# Side-chain swaps in a nanobody designed against UPF0235 protein CBW21_02590

The target was the bacterial UPF0235 protein CBW21_02590.

Target sequence: MKPWLSCHDGHVRLTLHVQPGAKKTEAAGEHGECLKLRLAAPPVDGKANAALLAWLADRFGVAKRDVELLSGDKSRHKVVRIACGLDAAEALDRLGFH

Starting nanobody, numbered sequentially along the chain: DVQLVESGGGLVQPGGSLRLSCAASGFTFDDYLMGWFRQAPGKEREFIGSINLGSGDIFYAVSEKGRFTISRDNSKNTLYLQMNSLRPEDTAVYYCAAISLDDESFSFKYWGQGTLVTVSS

A model of the two together, with the target as the first chain:
Amino acid sequence: MKPWLSCHDGHVRLTLHVQPGAKKTEAAGEHGECLKLRLAAPPVDGKANAALLAWLADRFGVAKRDVELLSGDKSRHKVVRIACGLDAAEALDRLGFH
Amino acid sequence: DVQLVESGGGLVQPGGSLRLSCAASGFTFDDYLMGWFRQAPGKEREFIGSINLGSGDIFYAVSEKGRFTISRDNSKNTLYLQMNSLRPEDTAVYYCAAISLDDESFSFKYWGQGTLVTVSS
């Protein structure tokens, strides 16, 4: 059980610590109680947020509109909700945890 | 205190080259993400590229199209922007920016005063 992952009512919720300016986007362990995510996008306005949501949509195989930033618009600490029917094990697999 | 000072701006003809410098002080260089921005008159500030000084990873804005190169000189705590094939559209004030890799803010926090680049048509 991960403190940064919950699955409820057809949604997956992730609590992330997002580090922008990376060469590629990848999960990079944990930062406190958050999943640490390195993001291949500059920390500029809303462009990094858009890149994050698009990457998550791709990893989870959903449309971009199915990925919503719930909090953290201007913070590295972010909460994201993904409309998908995955359980915790499936969500972990999509993030590269096996 | 974090200080960023840009230099190297000036007047250049279309097709020319220019190298900008950003002298950084007041922090441990390897603990920071640094970037280059520009702002043309009447336009919003535009991202050019960034470098993670800890990992050495460099990221360029898609619009840059390979004309600009970011580099650094570790012995001088200085970041460079090499600009080639300059066009009148590149006329802008160029800014250096920084944020600690440990900062909770998602946006660059520290900014230089800028250096003006004018590309005459």

All structures, and all effects of a swap on binding, were computed rather than measured.

## Round 1: F106R

The swap F106R, in the binder's CDR3, lowered predicted affinity relative to the parent, the best design so far and here the starting sequence. An aromatic ring gave way to a long cation, but neither design docked reliably, so contacts could not explain the loss.

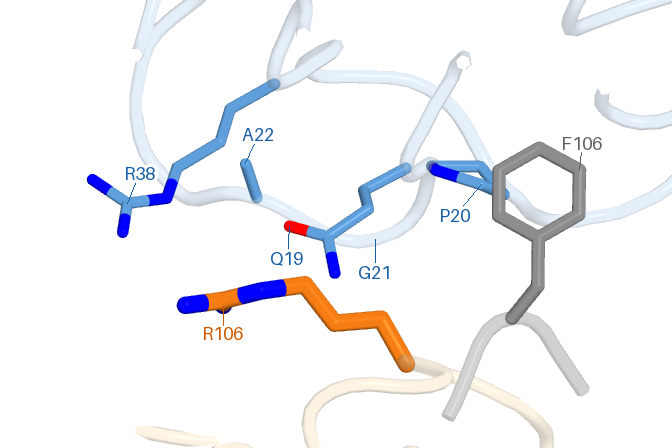
F106R, with the old binder laid onto the new pose, showing the old side chain in gray, the new one in orange and target Q19, P20, G21, A22 and R38 in blue. Here and below, any dashes link polar atoms that lie close in one sampled model; a bond that most other predictions lack is treated as absent in the text.

## Round 2: D103L

For binding the target, D103L in CDR3 was expected to make the nanobody inferior to the parent. Leucine replaced a negative charge with a hydrophobic group, and the binding mode stayed uncertain.

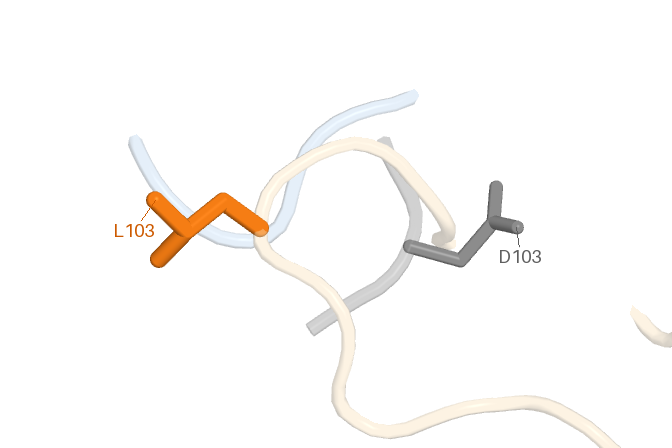
D103L, with the old binder laid onto the new pose and no target residue near enough to draw.

## Round 3: F106N

The computed affinity for F106N marked a decline from the parent. A small neutral amide, like arginine, failed to improve on the ring, and no dependable complex emerged to show why.

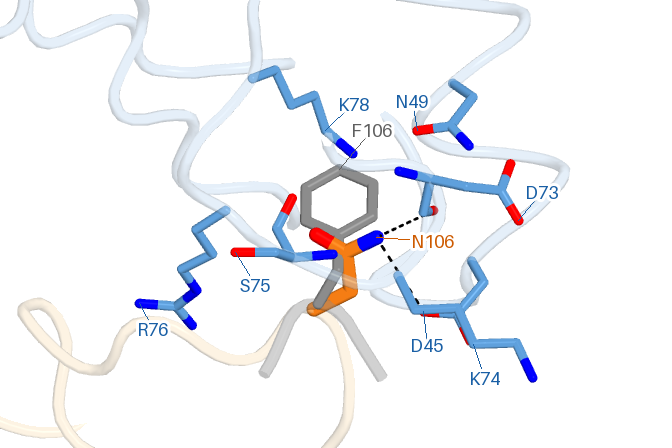
F106N with target D45, N49, D73, K74, S75, R76 and K78.

## Round 4: D103N

With D103N, modelled affinity fell below the parent's. The pose remained unresolved, but asparagine nearly matches aspartate in shape, which suggested that the lost charge mattered.

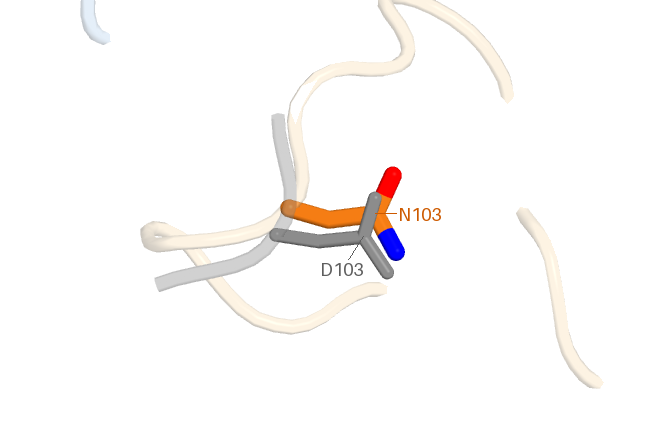
D103N, with no target residue within drawing range.

## Round 5: S50D

S50D, in CDR2, was predicted to give a weaker binder than the parent. It put a carboxylate in place of a small hydroxyl, but without a credible pose the cause stayed open.

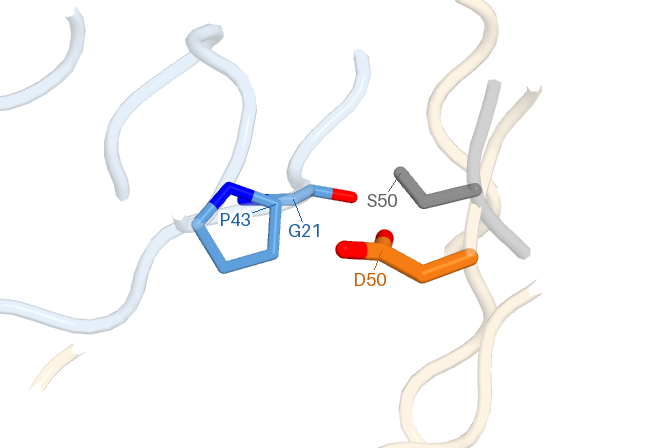
S50D with target G21 and P43.

## Round 6: F106P

For F106P, the affinity prediction was a drop from the parent. Proline removes the aromatic surface and restricts the backbone, although the docking was too uncertain to implicate either change.

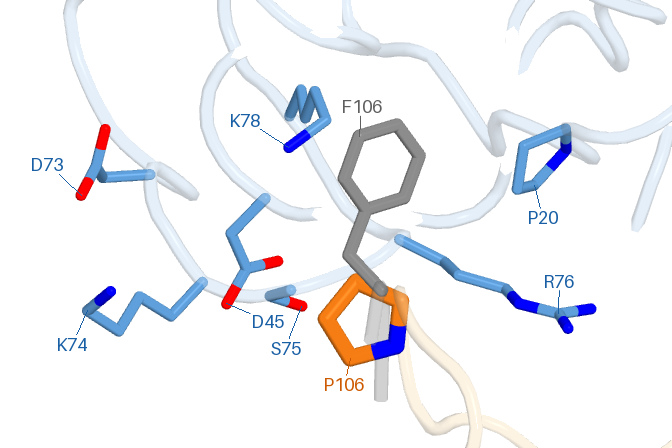
F106P with target P20, D45, D73, K74, S75, R76 and K78.

## Round 7: E104F

Relative to the parent, E104F in CDR3 reduced computed affinity. A flexible acid became a bulky aromatic residue, and the nanobody still lacked a defined position on the target.

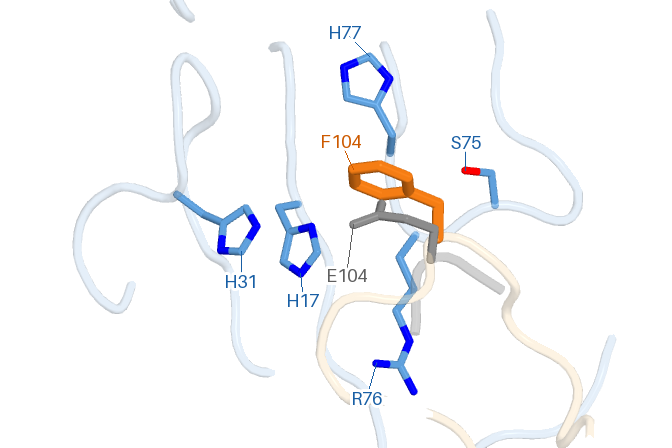
E104F with target H17, H31, S75, R76 and H77.

## Round 8: E104R

In modelled binding, E104R left the nanobody inferior to the parent. No trustworthy contacts were available, but losses with both an aromatic and a basic replacement hinted that this position preferred its acid.

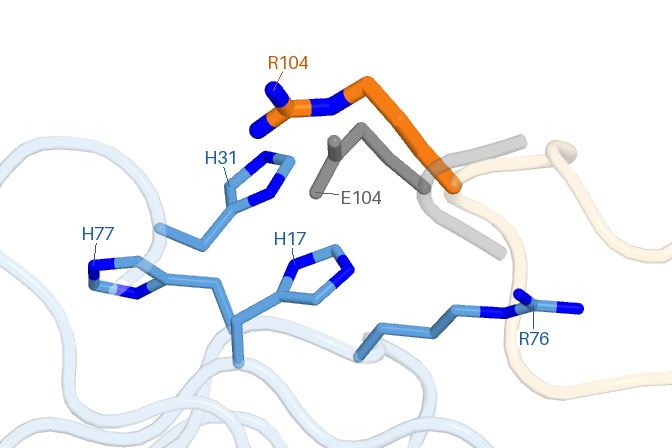
E104R with target H17, H31, R76 and H77.

## Round 9: D103E

Predicted affinity for D103E showed no real departure from the parent, which was retained. The variant could be placed on the target, with the backbone of binder E103 hydrogen bonding to target R76. Tolerance of glutamate, unlike leucine or asparagine, suggested that negative charge mattered more here than length.

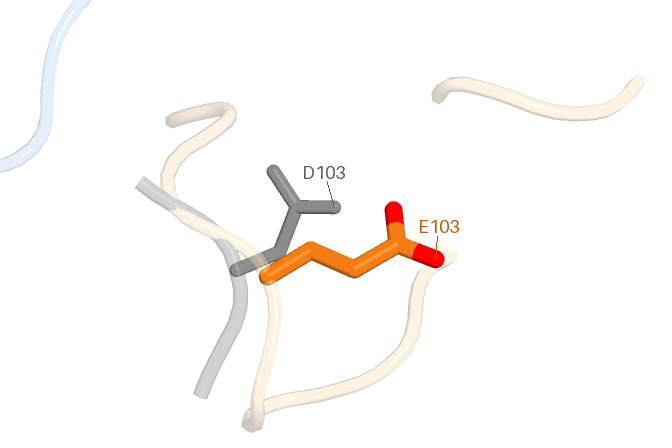
D103E, with no target residue close enough to appear.

## Round 10: L33R

L33R, in CDR1, lowered expected affinity against the parent. A hydrophobic side chain became long and charged, but neither model was reliable enough to supply a structural reason.

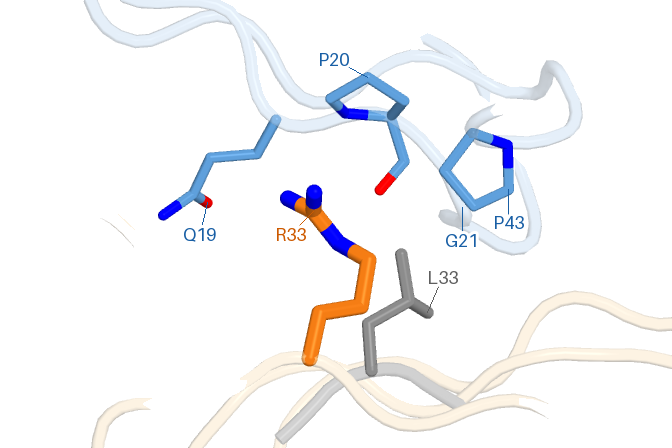
L33R with target Q19, P20, G21 and P43.

## Round 11: D57N

D57N, in CDR2, was predicted to make the binder far superior to the parent, and the variant became the new parent. The starting design had no settled pose, whereas binder N57 hydrogen bonded to the backbone of target G21 and A22 and rested against A22 and K23. An amide can donate hydrogen bonds to backbone carbonyls while a carboxylate cannot, which probably suited this target loop.

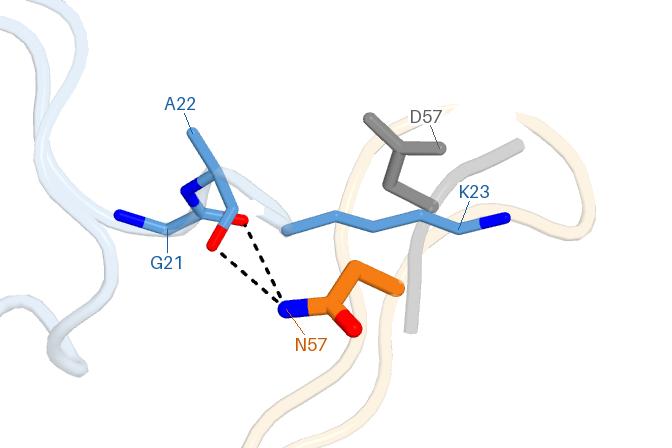
D57N with target G21, A22 and K23.

## Round 12: S105K

The computed affinity for S105K, in CDR3, was a decline from the parent. Both residues hydrogen bonded through their backbone to target R76. Elsewhere, binder L101 and F106 lost their packing against target Q19 and N49, respectively, and binder E104 lost its hydrogen bond to target H17. A long cation may have unsettled CDR3 beside this basic part of the target.

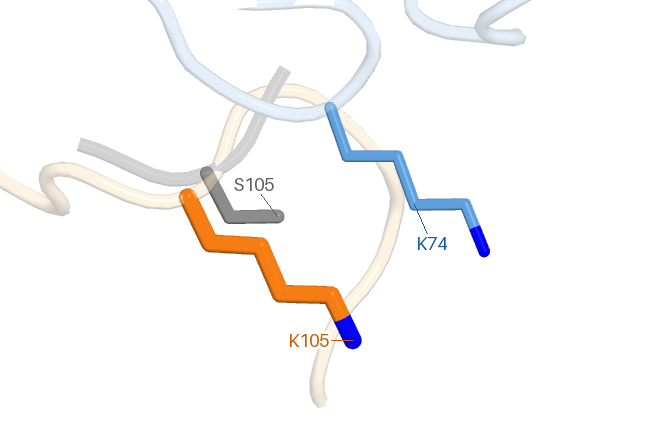
S105K with target K74.

## Round 13: S107P

With S107P, in CDR3, predicted affinity dropped below the parent's. Binder S107 had hydrogen bonded to target D45; proline instead made a backbone hydrogen bond to target R76. Binder F47 and S50 gained contact with target P43, and binder I99 with target R76. However, binder N52 lost its hydrogen bond to the target G21 backbone, and binder L101 and F106 parted from target Q19 and V18, respectively. The rigid ring probably shifted the interface at a net cost.

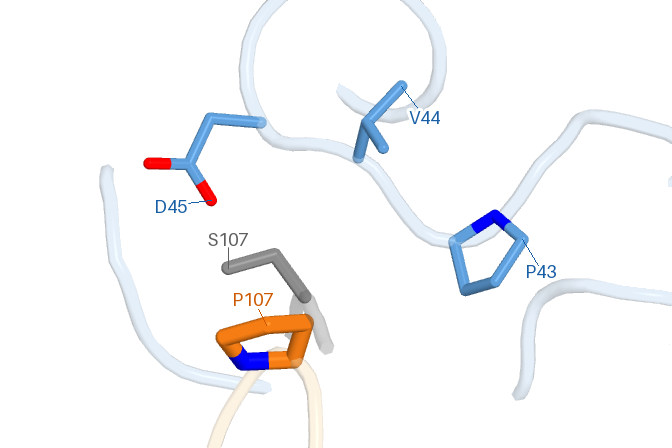
S107P with target P43, V44 and D45.

## Round 14: F106D

In computed binding, F106D made the nanobody superior to the parent, and it was carried forward with D57N. The phenylalanine had lain against target V18, P20, A48, N49, K74, S75, R76 and K78. Aspartate packed more narrowly, against A48 and K74, kept the main-chain hydrogen bond with K74 and added a salt bridge to K78.

Binder I99 and F108 gained packing against target P43 and V44, respectively, while binder L101 left target Q19 and binder S107 lost its hydrogen bond to target D45. Charge pairing plausibly outweighed the lost contacts. Arginine, asparagine and proline could not have supplied it, although they were tested before D57N was present.

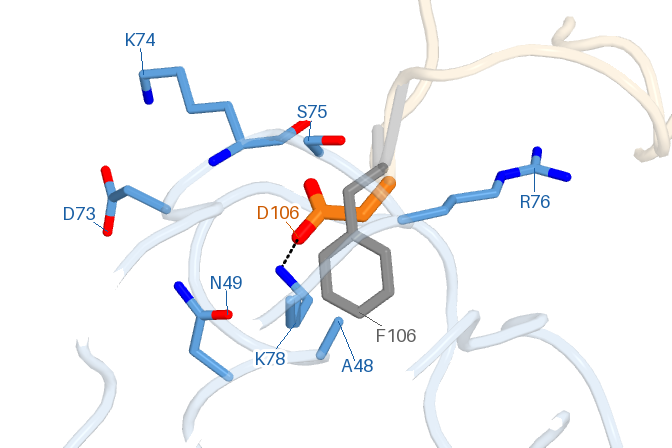
F106D with target A48, N49, D73, K74, S75, R76 and K78.

## Round 15: L101R

For L101R, in CDR3, the affinity prediction was an improvement over the parent, and the swap was kept. Leucine and arginine both hydrogen bonded through their backbone to target R76, and the only new contact was binder N52 packing against target G21. The arginine side chain had no evident partner, so the contacts left the gain largely unexplained.

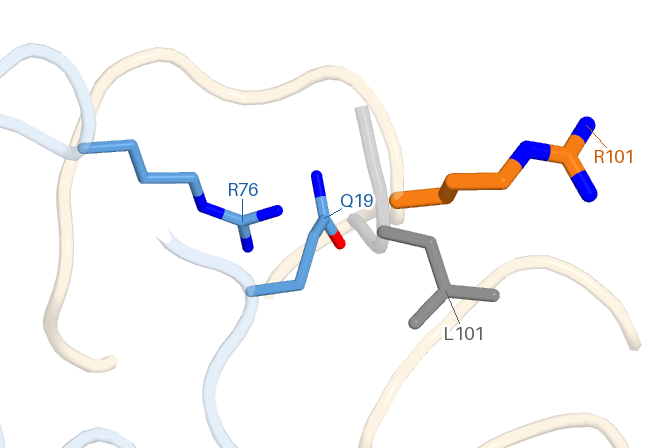
L101R with target Q19 and R76.

## Round 16: F108S

Relative to the parent, F108S in CDR3 lowered modelled affinity sharply. Binder F108 had packed against target P43 and V44 and shared a main-chain hydrogen bond with P43. With serine, the complex could no longer be placed reliably, suggesting that the ring anchored the binder on this hydrophobic patch.

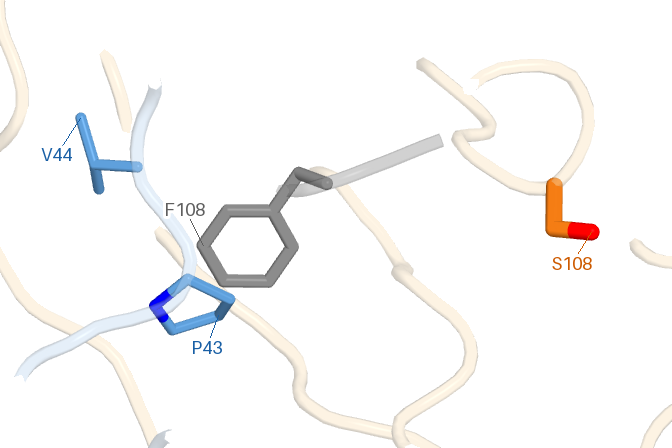
F108S, with the variant laid onto the earlier design's pose, beside target P43 and V44.

## Round 17: S107F

S107F was expected to give a far weaker binder than the parent. Serine had sat against target V44, whereas phenylalanine met target K74. Binder I99, D106 and F108 lost their packing against target P43, A48 and V44, respectively. Together with the proline result, this implied that the position needed a small, unconstrained residue to keep its neighbours seated.

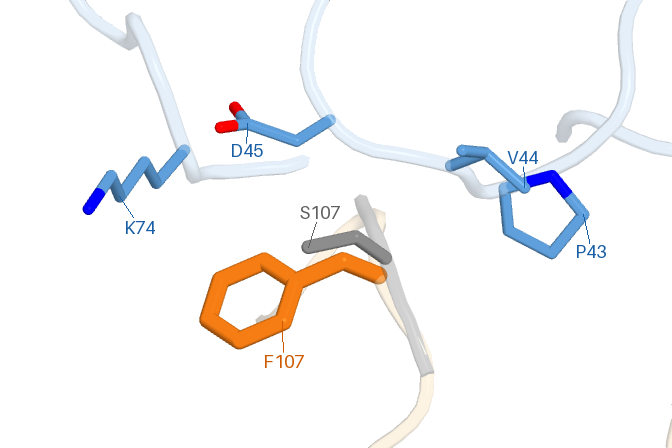
S107F with target P43, V44, D45 and K74.

## Round 18: N57S

Computed affinity for N57S showed a steep decline from the parent. Asparagine had hydrogen bonded to the backbone of target G21 and A22 and leaned on K23, but serine only grazed G21 and K23. Binder N52 also lost its packing against target G21, and a new hydrogen bond from binder S107 to the target D45 backbone did not compensate. Serine was probably too short, so the site appeared to need both a donor and sufficient reach.

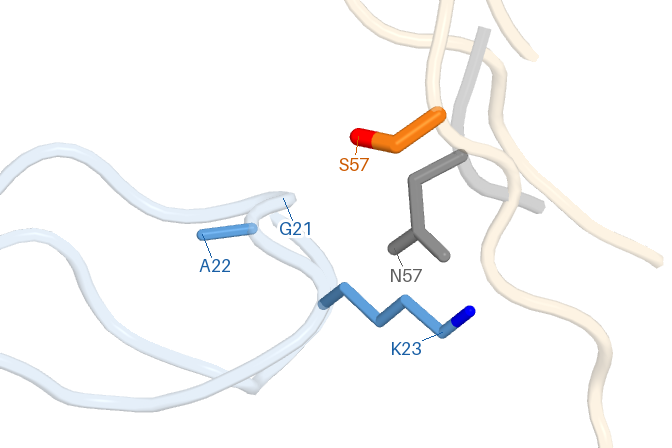
N57S with target G21, A22 and K23.

## Round 19: F59W

With F59W, in CDR2, predicted affinity fell far below the parent's. Binder F59 had nestled among target G21, A22, A40, A41 and P42. Tryptophan kept most of this packing but exchanged its contact with A22 for a hydrogen bond to that residue's backbone, while binder N52 lost its packing against target G21. The larger ring may have crowded the site, though these modest changes did not fully explain so large a loss.

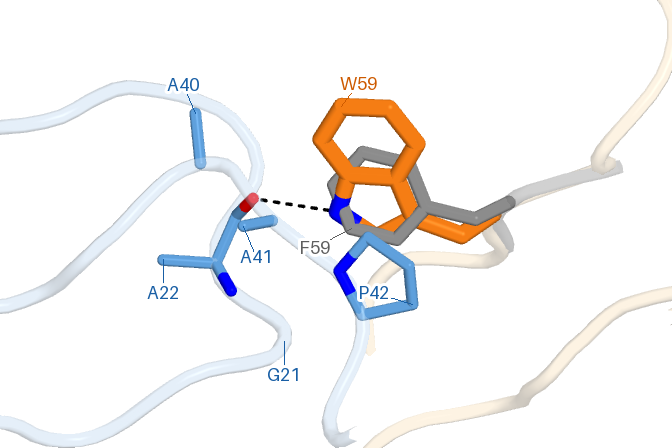
F59W with target G21, A22, A40, A41 and P42.

## The best design and what the target favored

The best design combined D57N, L101R and F106D. It had a confidently modelled interface and was predicted to bind far better than the starting nanobody.

Final sequence: DVQLVESGGGLVQPGGSLRLSCAASGFTFDDYLMGWFRQAPGKEREFIGSINLGSGNIFYAVSEKGRFTISRDNSKNTLYLQMNSLRPEDTAVYYCAAISRDDESDSFKYWGQGTLVTVSS

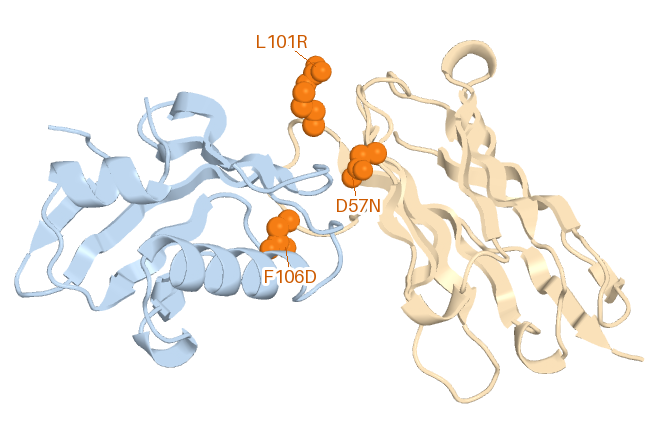
The whole final complex, with the target pale blue, the binder pale orange and the side chains changed by D57N, L101R and F106D as orange spheres.

The predictions favored a binder that gripped mainly target loops, often through backbone hydrogen bonds. At target G21 to K23, they preferred a neutral amide at binder position 57, supported by binder N52, over an acid or a short hydroxyl. Beside it, position 59 was better served by phenylalanine than by tryptophan.

The target's hydrophobic stretch from P42 to V44 was covered by binder L33, F47, F59, I99 and F108. The models favored keeping the aromatic ring at 108 and a small serine at 107, avoiding bulk or rigidity at the latter.

The basic target segment from K74 to K78 paired with CDR3, whose backbone at S100, R101, D103, E104 and S105 held target R76. Here the predictions favored aspartate at binder position 106 opposite target K78 and, on weaker evidence from uncertain poses, acids at 103 and 104. Arginine was preferred to leucine at binder position 101, but the positive residues tried at 33, 104, 105 and 106 were all disfavored.